# Shaping a minibinder for fumarate hydratase

The target is fumarate hydratase from Mucilaginibacter, though the sequence used here may cover only one domain.

Target sequence: MNPNYQKPGLTYLQGEWRQDSVPAQKRLVTYSLYDIKFSCDSFVMKISTVSKINYGADTCMNKGHWNEYIRGTYSQKQDTLHLKGEFCNANLSYKDEKTCFRFGDYEEFFKVKQTADSLIQFISTSNVIPIQTRLVKRTSCIPKPL

Starting minibinder, 77 residues: EIHVPDGYRVRVRLEDLTKDPRPLTPEERAEVREVIRKILEQVLELLDPDLPVDQAQNFFRVRGRRFFVTFLLRPAN

Structure prediction before any mutation:
């Protein structure tokens, strides 16, 4: 491995993983659907949230539907995946505090349960509903110069 | 983590969406708590009692400061 290049990350994660639904999602007060793309040691995440709550809502909340984007790097120790990065705009540019929804630092730890080559469940400490994903596109890492 | 008297266990997570926030004044804390209470009342009206777990998320504003609240809910007993 050339130390002046982006690290290759973990082969089994390379690609795009999508959560299609949450069990009983229409009955939940709030649910989120995740799309996570791993590229080498980096990730990009999209969180699409639907919520039935609109009382006292921020003026940014539009009909209780919003998207949030995160970019960063990841590492794994045993079955625990550590994601660290920041909330960003949809085009992955810097998101400042004046924009809608969350901004700033993001950090999460997930337990990873791979049940098939194309099926991974992510279980975080900050969400009681497991994130069941399927592989949408498998890729290979081509490390880039730092 | 919070237990509410109406038969649910509720865990509340509050995030202040202000960069480098100053501490809340006692008046702001009271207003934030009251807004959270009112949101929780709406959440409880929307809950499906047959679900083993639910969650609720909302953004709100107190005196121009923005907050993100998450409720994690389970039936008590």
């Amino acid at each position: 491995m050339n130390p002046n290049y982006q690290k290759p990350g973990l082969t089994y994660l390379q690609g795009e993983w999508r959560q299609d639904s949450v069990p009983a999602q229409k009955r939940l007060v709030t649910y989120s659907l995740y799309d996570i793309k791993f590229s080498c040691d980096s990730f990009v995440m999209k969180i699409s949230t639907v919520s039935k709550i609109n009382y006292g809502a921020d003026t940014c909340m539009n009909k209780g539907h919003w998207n949030e984007y995160i970019r960063g790097t990841y590492s794994q120790k045993q079955d625990t995946l550590h994601l660290k990065g920041e909330f960003c705009n949809a085009n992955l540019s810097y998101k400042d505090e004046k924009t809608c929804f969350r901004f700033g630092d993001y950090e999460e730890f997930f337990k990873v349960k791979q049940t098939a080559d194309s099926l991974i469940q992510f279980i975080s400490t900050s969400n009681v509903i497991p994130i069941q994903t399927r592989l949408v596109k498998r890729t290979s890492c081509i490390p880039k110069p730092l | 983590e919070i237990h509410v008297p109406d038969g649910y266990r509720v865990r509340v997570r509050l995030e202040d969406l202000t960069k480098d926030p100053r501490p809340l004044t006692p008046e702001e804390r009271a207003e934030v708590r009251e807004v959270i209470r009112k949101i929780l009342e709406q959440v409880l009206e929307l809950l499906d009692p047959d679900l083993p777990v639910d969650q609720a998320q909302n953004f709100f504003r107190v005196r121009g400061r923005r907050f993100f609240v998450t409720f994690l809910l389970r039936p008590a007993n």

The site on the target includes a strand at Thr30, the neighbouring Arg27, Leu28 and Val29, and the aromatic Trp66. Around them lie loops carrying Ile53 to Met61, Glu97 to Phe103, and Val128. The binder meets this surface with a helix, strands and connecting loops.

All structures and binding outcomes here come from computation, and none has been measured. Each variant is compared with the template, meaning the best design so far.

## Glu15Asp + Leu46Lys + Gln55Lys

What happens with a shorter acid in binder strand 1 and lysines in the helix and strand 2?

Result: The score is about level, so the template stays. Lys46 only grazes target Val29 and Lys52, where leucine rested. Lys55 keeps the backbone pairing with target Thr30 and adds a hydrogen bond to Ser32, so gains may offset losses.

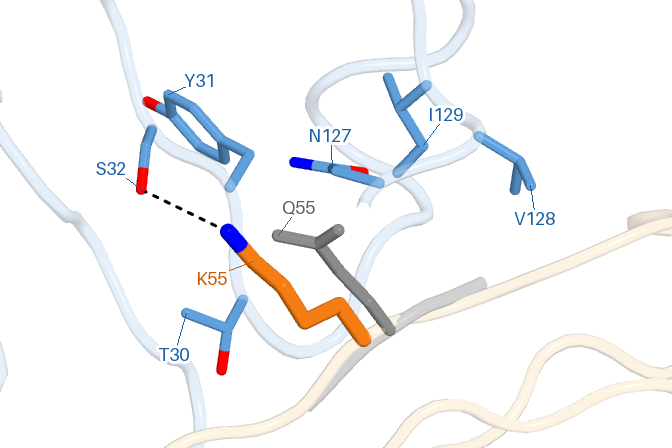
Gln55Lys, with the old side chain gray, the new one orange, and target residues including Thr30 and Ser32 blue. Each close-up shows one of several predicted models, with close polar atoms joined by dashes; the text goes by what most predictions agree on, which may be fewer bonds.

## Gln55Leu + Leu72His

How does the binder fare with leucine in strand 2 and histidine in strand 3?

Result: The pair is expected to hurt and is dropped. Leu55 still pairs with target Thr30, and His72 bonds to the target's Ser126 backbone. Binder Phe59, however, loses its packing against target Trp66 and Arg102, a possible cost that cannot be assigned to either substitution.

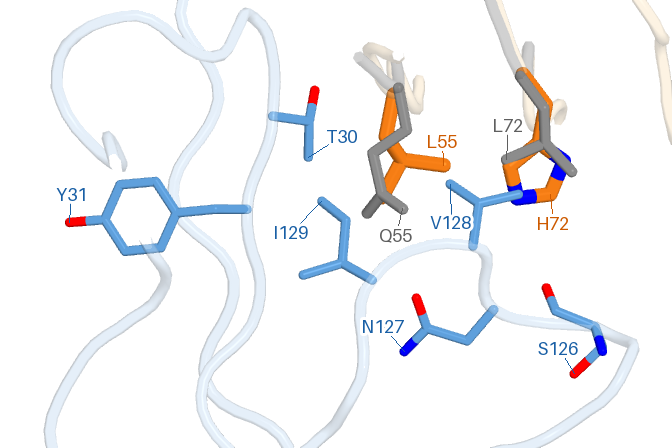
Gln55Leu + Leu72His with target Thr30, Ser126 and Val128.

## Gln57Ile

Does a branched hydrophobic residue in strand 2 make a difference?

Result: Little change is expected, and the template stands. Isoleucine lies against target Thr30 and Trp66 as glutamine does, although a backbone hydrogen bond to target Ser51 disappears.

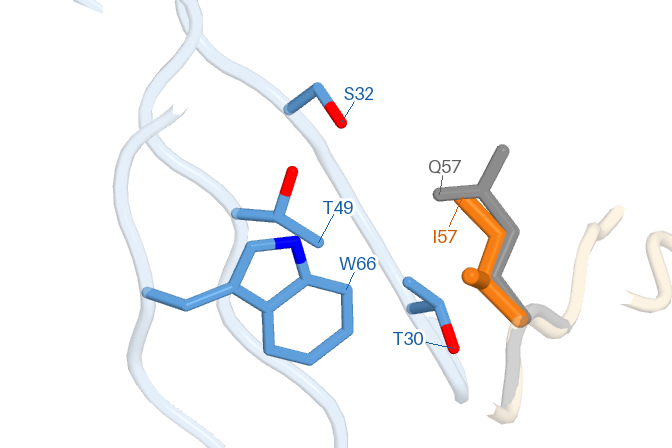
Gln57Ile beside target Thr30 and Trp66.

## Lys19Arg

What if one positive residue replaces another in a binder loop?

Result: The variant roughly ties and is set aside. Arg19 trades packing against target Glu97 for a hydrogen bond to Tyr94, while keeping its backbone bond to Glu97 and its contact with Phe103.

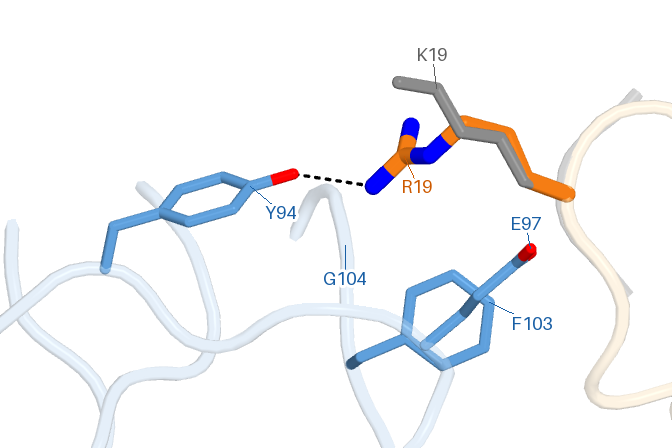
Lys19Arg among target Tyr94, Glu97 and Phe103.

## Asn58Val

How does valine compare with asparagine in strand 2?

Result: It is superior by the score and enters the template. Val58 stays against target Ile53 but gives up asparagine's hydrogen bond to the Tyr55 backbone. Binder Gln55 gains a bond to the target's Thr30 backbone. Valine favors strand geometry and suits a hydrophobic neighbour, which may explain the gain.

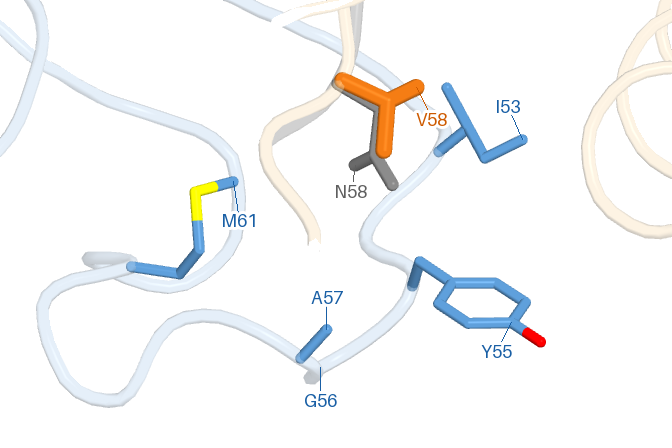
Asn58Val beside target Ile53, Tyr55 and Ala57.

## Glu1Gln + Leu47Arg + Gln57Ile

What does isoleucine in strand 2 do alongside two loop substitutions?

Result: The combination is expected to help, and all three are carried forward. The local contacts do not explain why: binder position 1 stays off the target, 47 still skims target Val29, and 57 keeps the same partners. Elsewhere, binder Asp48 gains packing against target Arg27. No single substitution can take the credit.

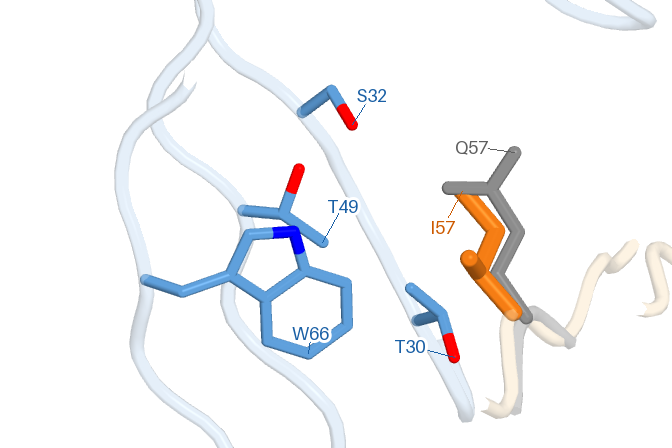
Gln57Ile with target Thr30, Ser32 and Trp66.

## Gln55Tyr

What comes of an aromatic ring at this strand 2 position?

Result: The variant is inferior by the score, so glutamine stays. Tyr55 reaches target Ile129 and preserves the backbone pairing with Thr30, but loses glutamine's side-chain bond to that backbone. Binder Leu17, Lys19 and Leu72 also lose packing, so the cost may be spread out.

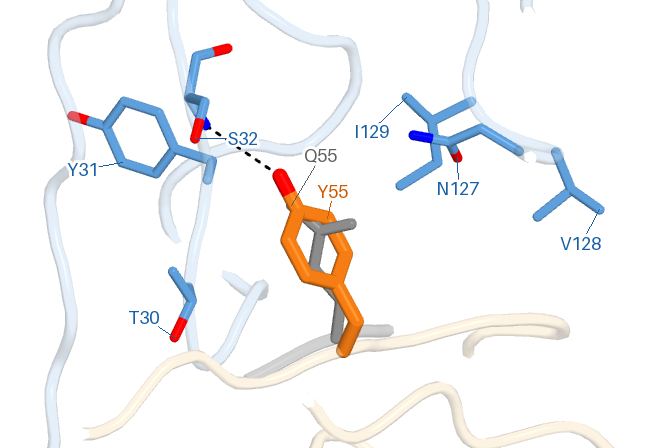
Gln55Tyr near target Thr30 and Ile129.

## Gln42Ser

Does side-chain length matter at this helix position?

Result: The score hardly moves, and the template is unchanged. Serine gives up glutamine's contact with target Ile53, which suggests that this contact is dispensable.

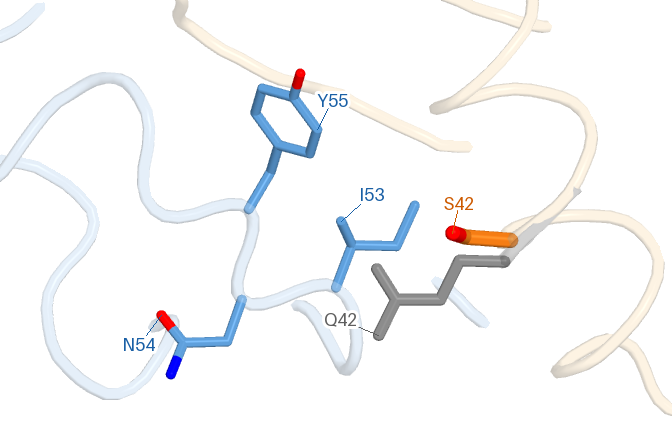
Gln42Ser with target Ile53, Asn54 and Tyr55.

## Ile57Thr + Arg66Asn

How do smaller polar residues perform in strands 2 and 3?

Result: They are expected to hurt badly and are discarded. Thr57 loses isoleucine's packing against target Thr30 and Trp66. Asn66 loses arginine's hydrogen bonds to the target backbone at Glu97 and Thr99, probably for lack of reach. Either loss, or both, could be responsible.

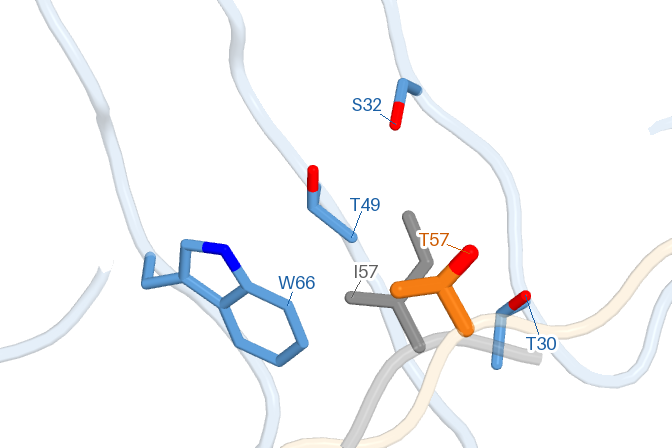
Ile57Thr beside target Thr30 and Trp66.

## Val35Thr

What if a helix valine becomes a polar residue of similar shape?

Result: No real effect is expected, and valine remains. Val35 has no lasting contact in the template and threonine only brushes target Tyr55, so little appears to be at stake.

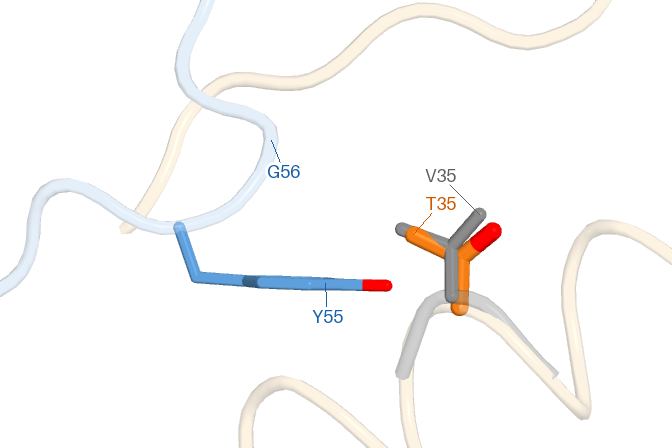
Val35Thr near target Tyr55 and Gly56.

## Gln42Glu + Arg47Leu + Ile57Gln

What follows from adding an acid to the helix while reversing two earlier substitutions?

Result: The variant scores about the same and is not adopted. All three positions keep their target partners. Together with the neutral Gln57Ile variant, this suggests that glutamine and isoleucine both cover target Thr30 and Trp66 adequately.

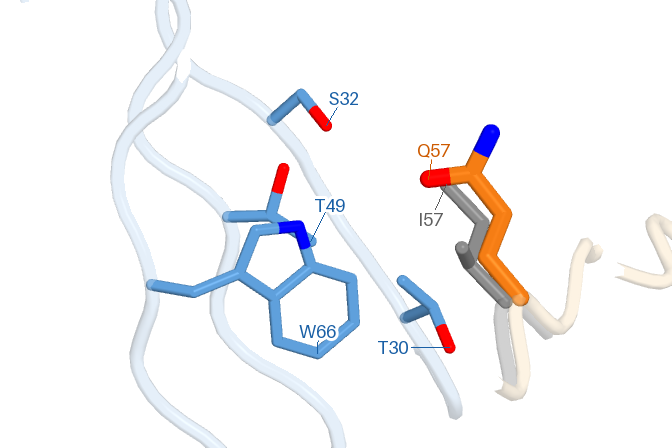
Ile57Gln beside target Thr30 and Trp66.

## Gln42Glu + Val53Ala + Asp54Asn

How does that helix acid combine with a smaller loop residue and an amide in strand 2?

Result: By the score this set is inferior, and the template holds. The contacts offer no clear reason. Ala53 still meets target Val128, Asn54 retains aspartate's contacts with target Leu28 and Val29, and Glu42 even adds hydrogen bonds to the target backbone at Asn54 and Tyr55.

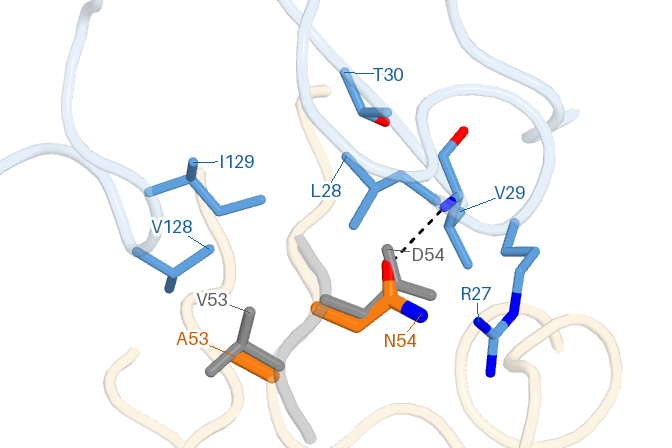
Val53Ala + Asp54Asn with target Leu28, Val29 and Val128.

## Tyr8Trp

Does a larger aromatic residue in strand 1 change anything?

Result: The outcome is essentially even, so tyrosine stays. Neither ring makes a consistent contact with the target.

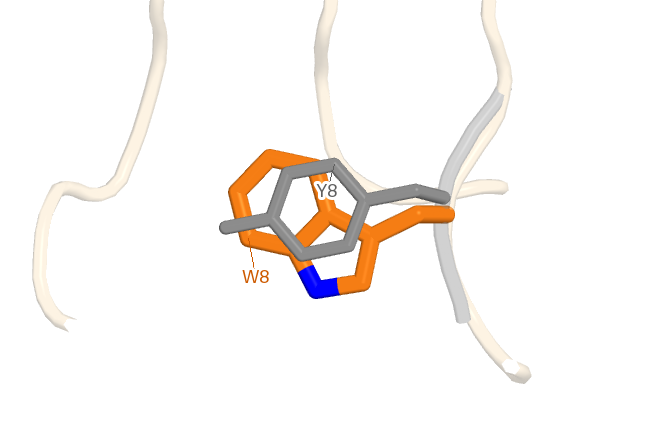
Tyr8Trp, with no target residue close enough to be drawn.

## Arg13Leu

What happens when strand 1 gives up a positive charge?

Result: The substitution is expected to be neutral and is left out. Arginine only just reaches target Ser126, and leucine loses that marginal contact.

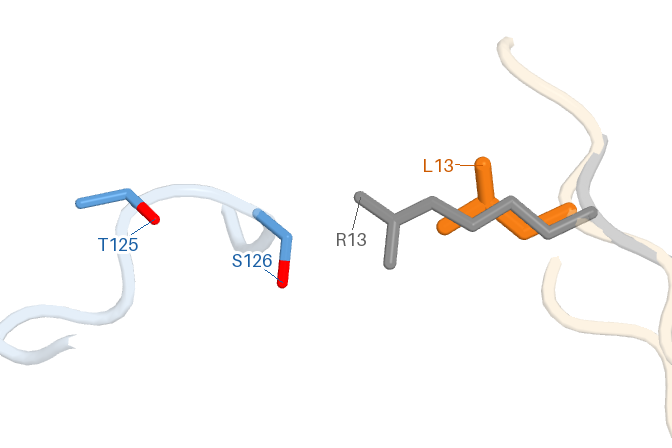
Arg13Leu near target Thr125 and Ser126.

## Asp54Pro

How does strand 2 respond to proline at its start?

Result: This variant is far inferior by the score and is rejected. Pro54 loses aspartate's packing against target Leu28 and Val29 and its hydrogen bond to the Val29 backbone. Binder Gln55 also loses its side-chain bond and packing with target Thr30. Proline's rigid ring probably distorts this stretch, and it has no polar group to replace the acid.

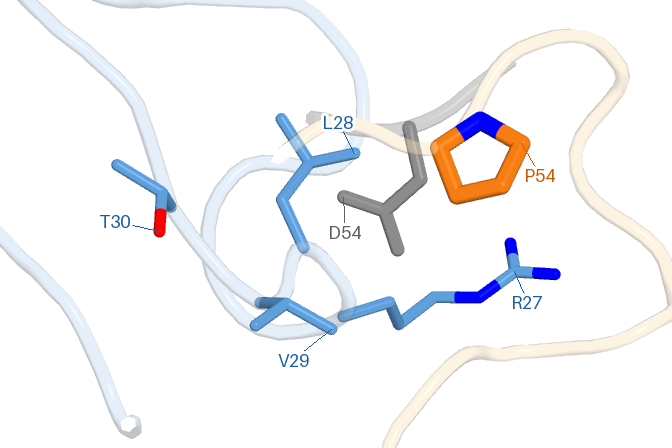
Asp54Pro with target Leu28, Val29 and Thr30.

## Gln42Ser + Thr70Gln

What does serine in the helix do when paired with a longer polar residue in strand 3?

Result: The pair is expected to help and joins the template. Ser42 only skims target Ile53 and Tyr55, while Gln70 just reaches target Ser126, where threonine had no regular partner. Binder Arg66 gains a hydrogen bond to the target's Phe101 backbone, a possible source of the benefit. Gln42Ser alone is neutral, which points to Thr70Gln, by itself or together with serine.

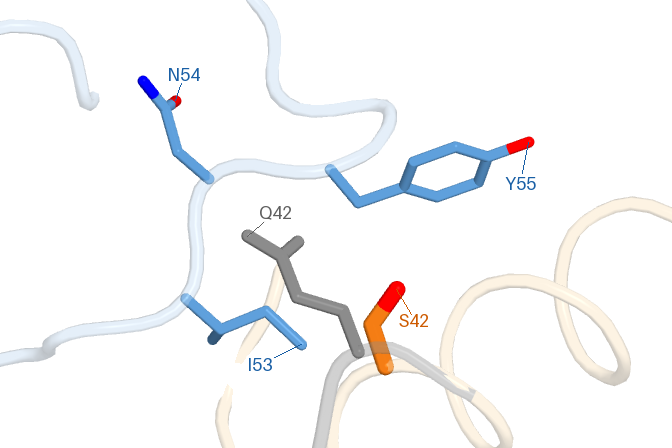
Gln42Ser near target Ile53 and Tyr55.

## His3Asn + Arg33Glu

What about a substitution near the binder's N-terminus plus a charge reversal in the helix?

Result: The score is much the same, and neither is kept. Both positions lack stable target contacts before and after.

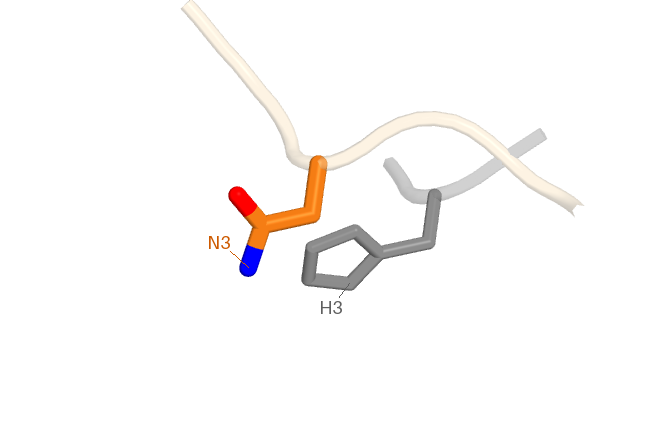
His3Asn, with no target residue near enough to show.

## Gln55Asn

How does a shorter amide behave in strand 2?

Result: It is expected to make little difference, so glutamine remains. Asn55 loses packing against target Thr30 but keeps both the backbone pairing and the side-chain hydrogen bond, which may be enough.

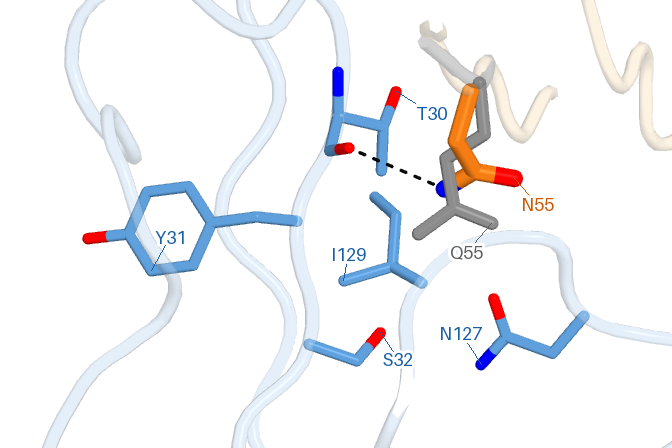
Gln55Asn beside target Thr30 and Ser32.

## The final design

The best design carries Glu1Gln + Gln42Ser + Leu47Arg + Gln57Ile + Asn58Val + Thr70Gln. It is far superior to the start by the score, and its interface is predicted with confidence.

Final sequence: QIHVPDGYRVRVRLEDLTKDPRPLTPEERAEVREVIRKILESVLELRDPDLPVDQAIVFFRVRGRRFFVQFLLRPAN

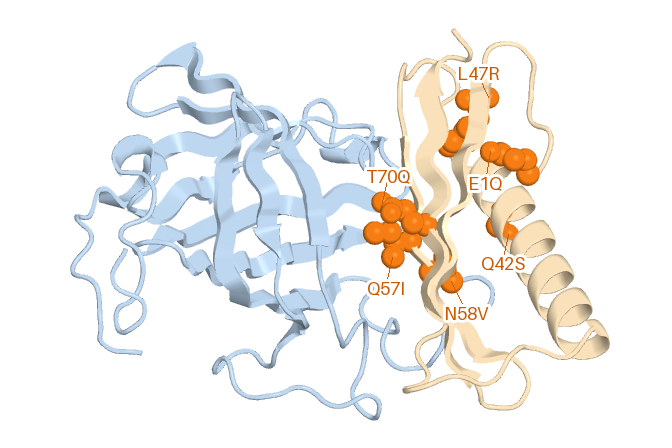
The final complex, with the target pale blue, the binder pale orange, and side chains that differ from the start as orange spheres.

## What this target wants from a binder

The predictions favor an interface built on binder strand 2. Asp54 bonds to the target's Val29 backbone, and position 55 pairs with target Thr30. Glutamine or asparagine suits 55, and lysine is tolerated in combination. Position 57 accepts isoleucine or glutamine against target Trp66, while 58 prefers valine to asparagine beside target Ile53. Binder Phe59, never substituted, sits among target Met61, Trp66, Phe101 and Arg102.

Around that strand, the favored design keeps the long Arg66 to reach the target backbone at Glu97, Thr99 and Phe101, and combines Gln70 with Ser42. Binder Val43 and Leu46 cover target Ile53, while binder Asp48 and Arg61 form salt bridges with target Arg27 and Asp58, respectively.

The predictions argue most strongly against proline at binder position 54 and against Ile57Thr + Arg66Asn. They also disfavor Gln55Tyr, Gln55Leu + Leu72His and Gln42Glu + Val53Ala + Asp54Asn. Each of these last three variants adds a contact, so a new contact alone is no assurance of better predicted binding.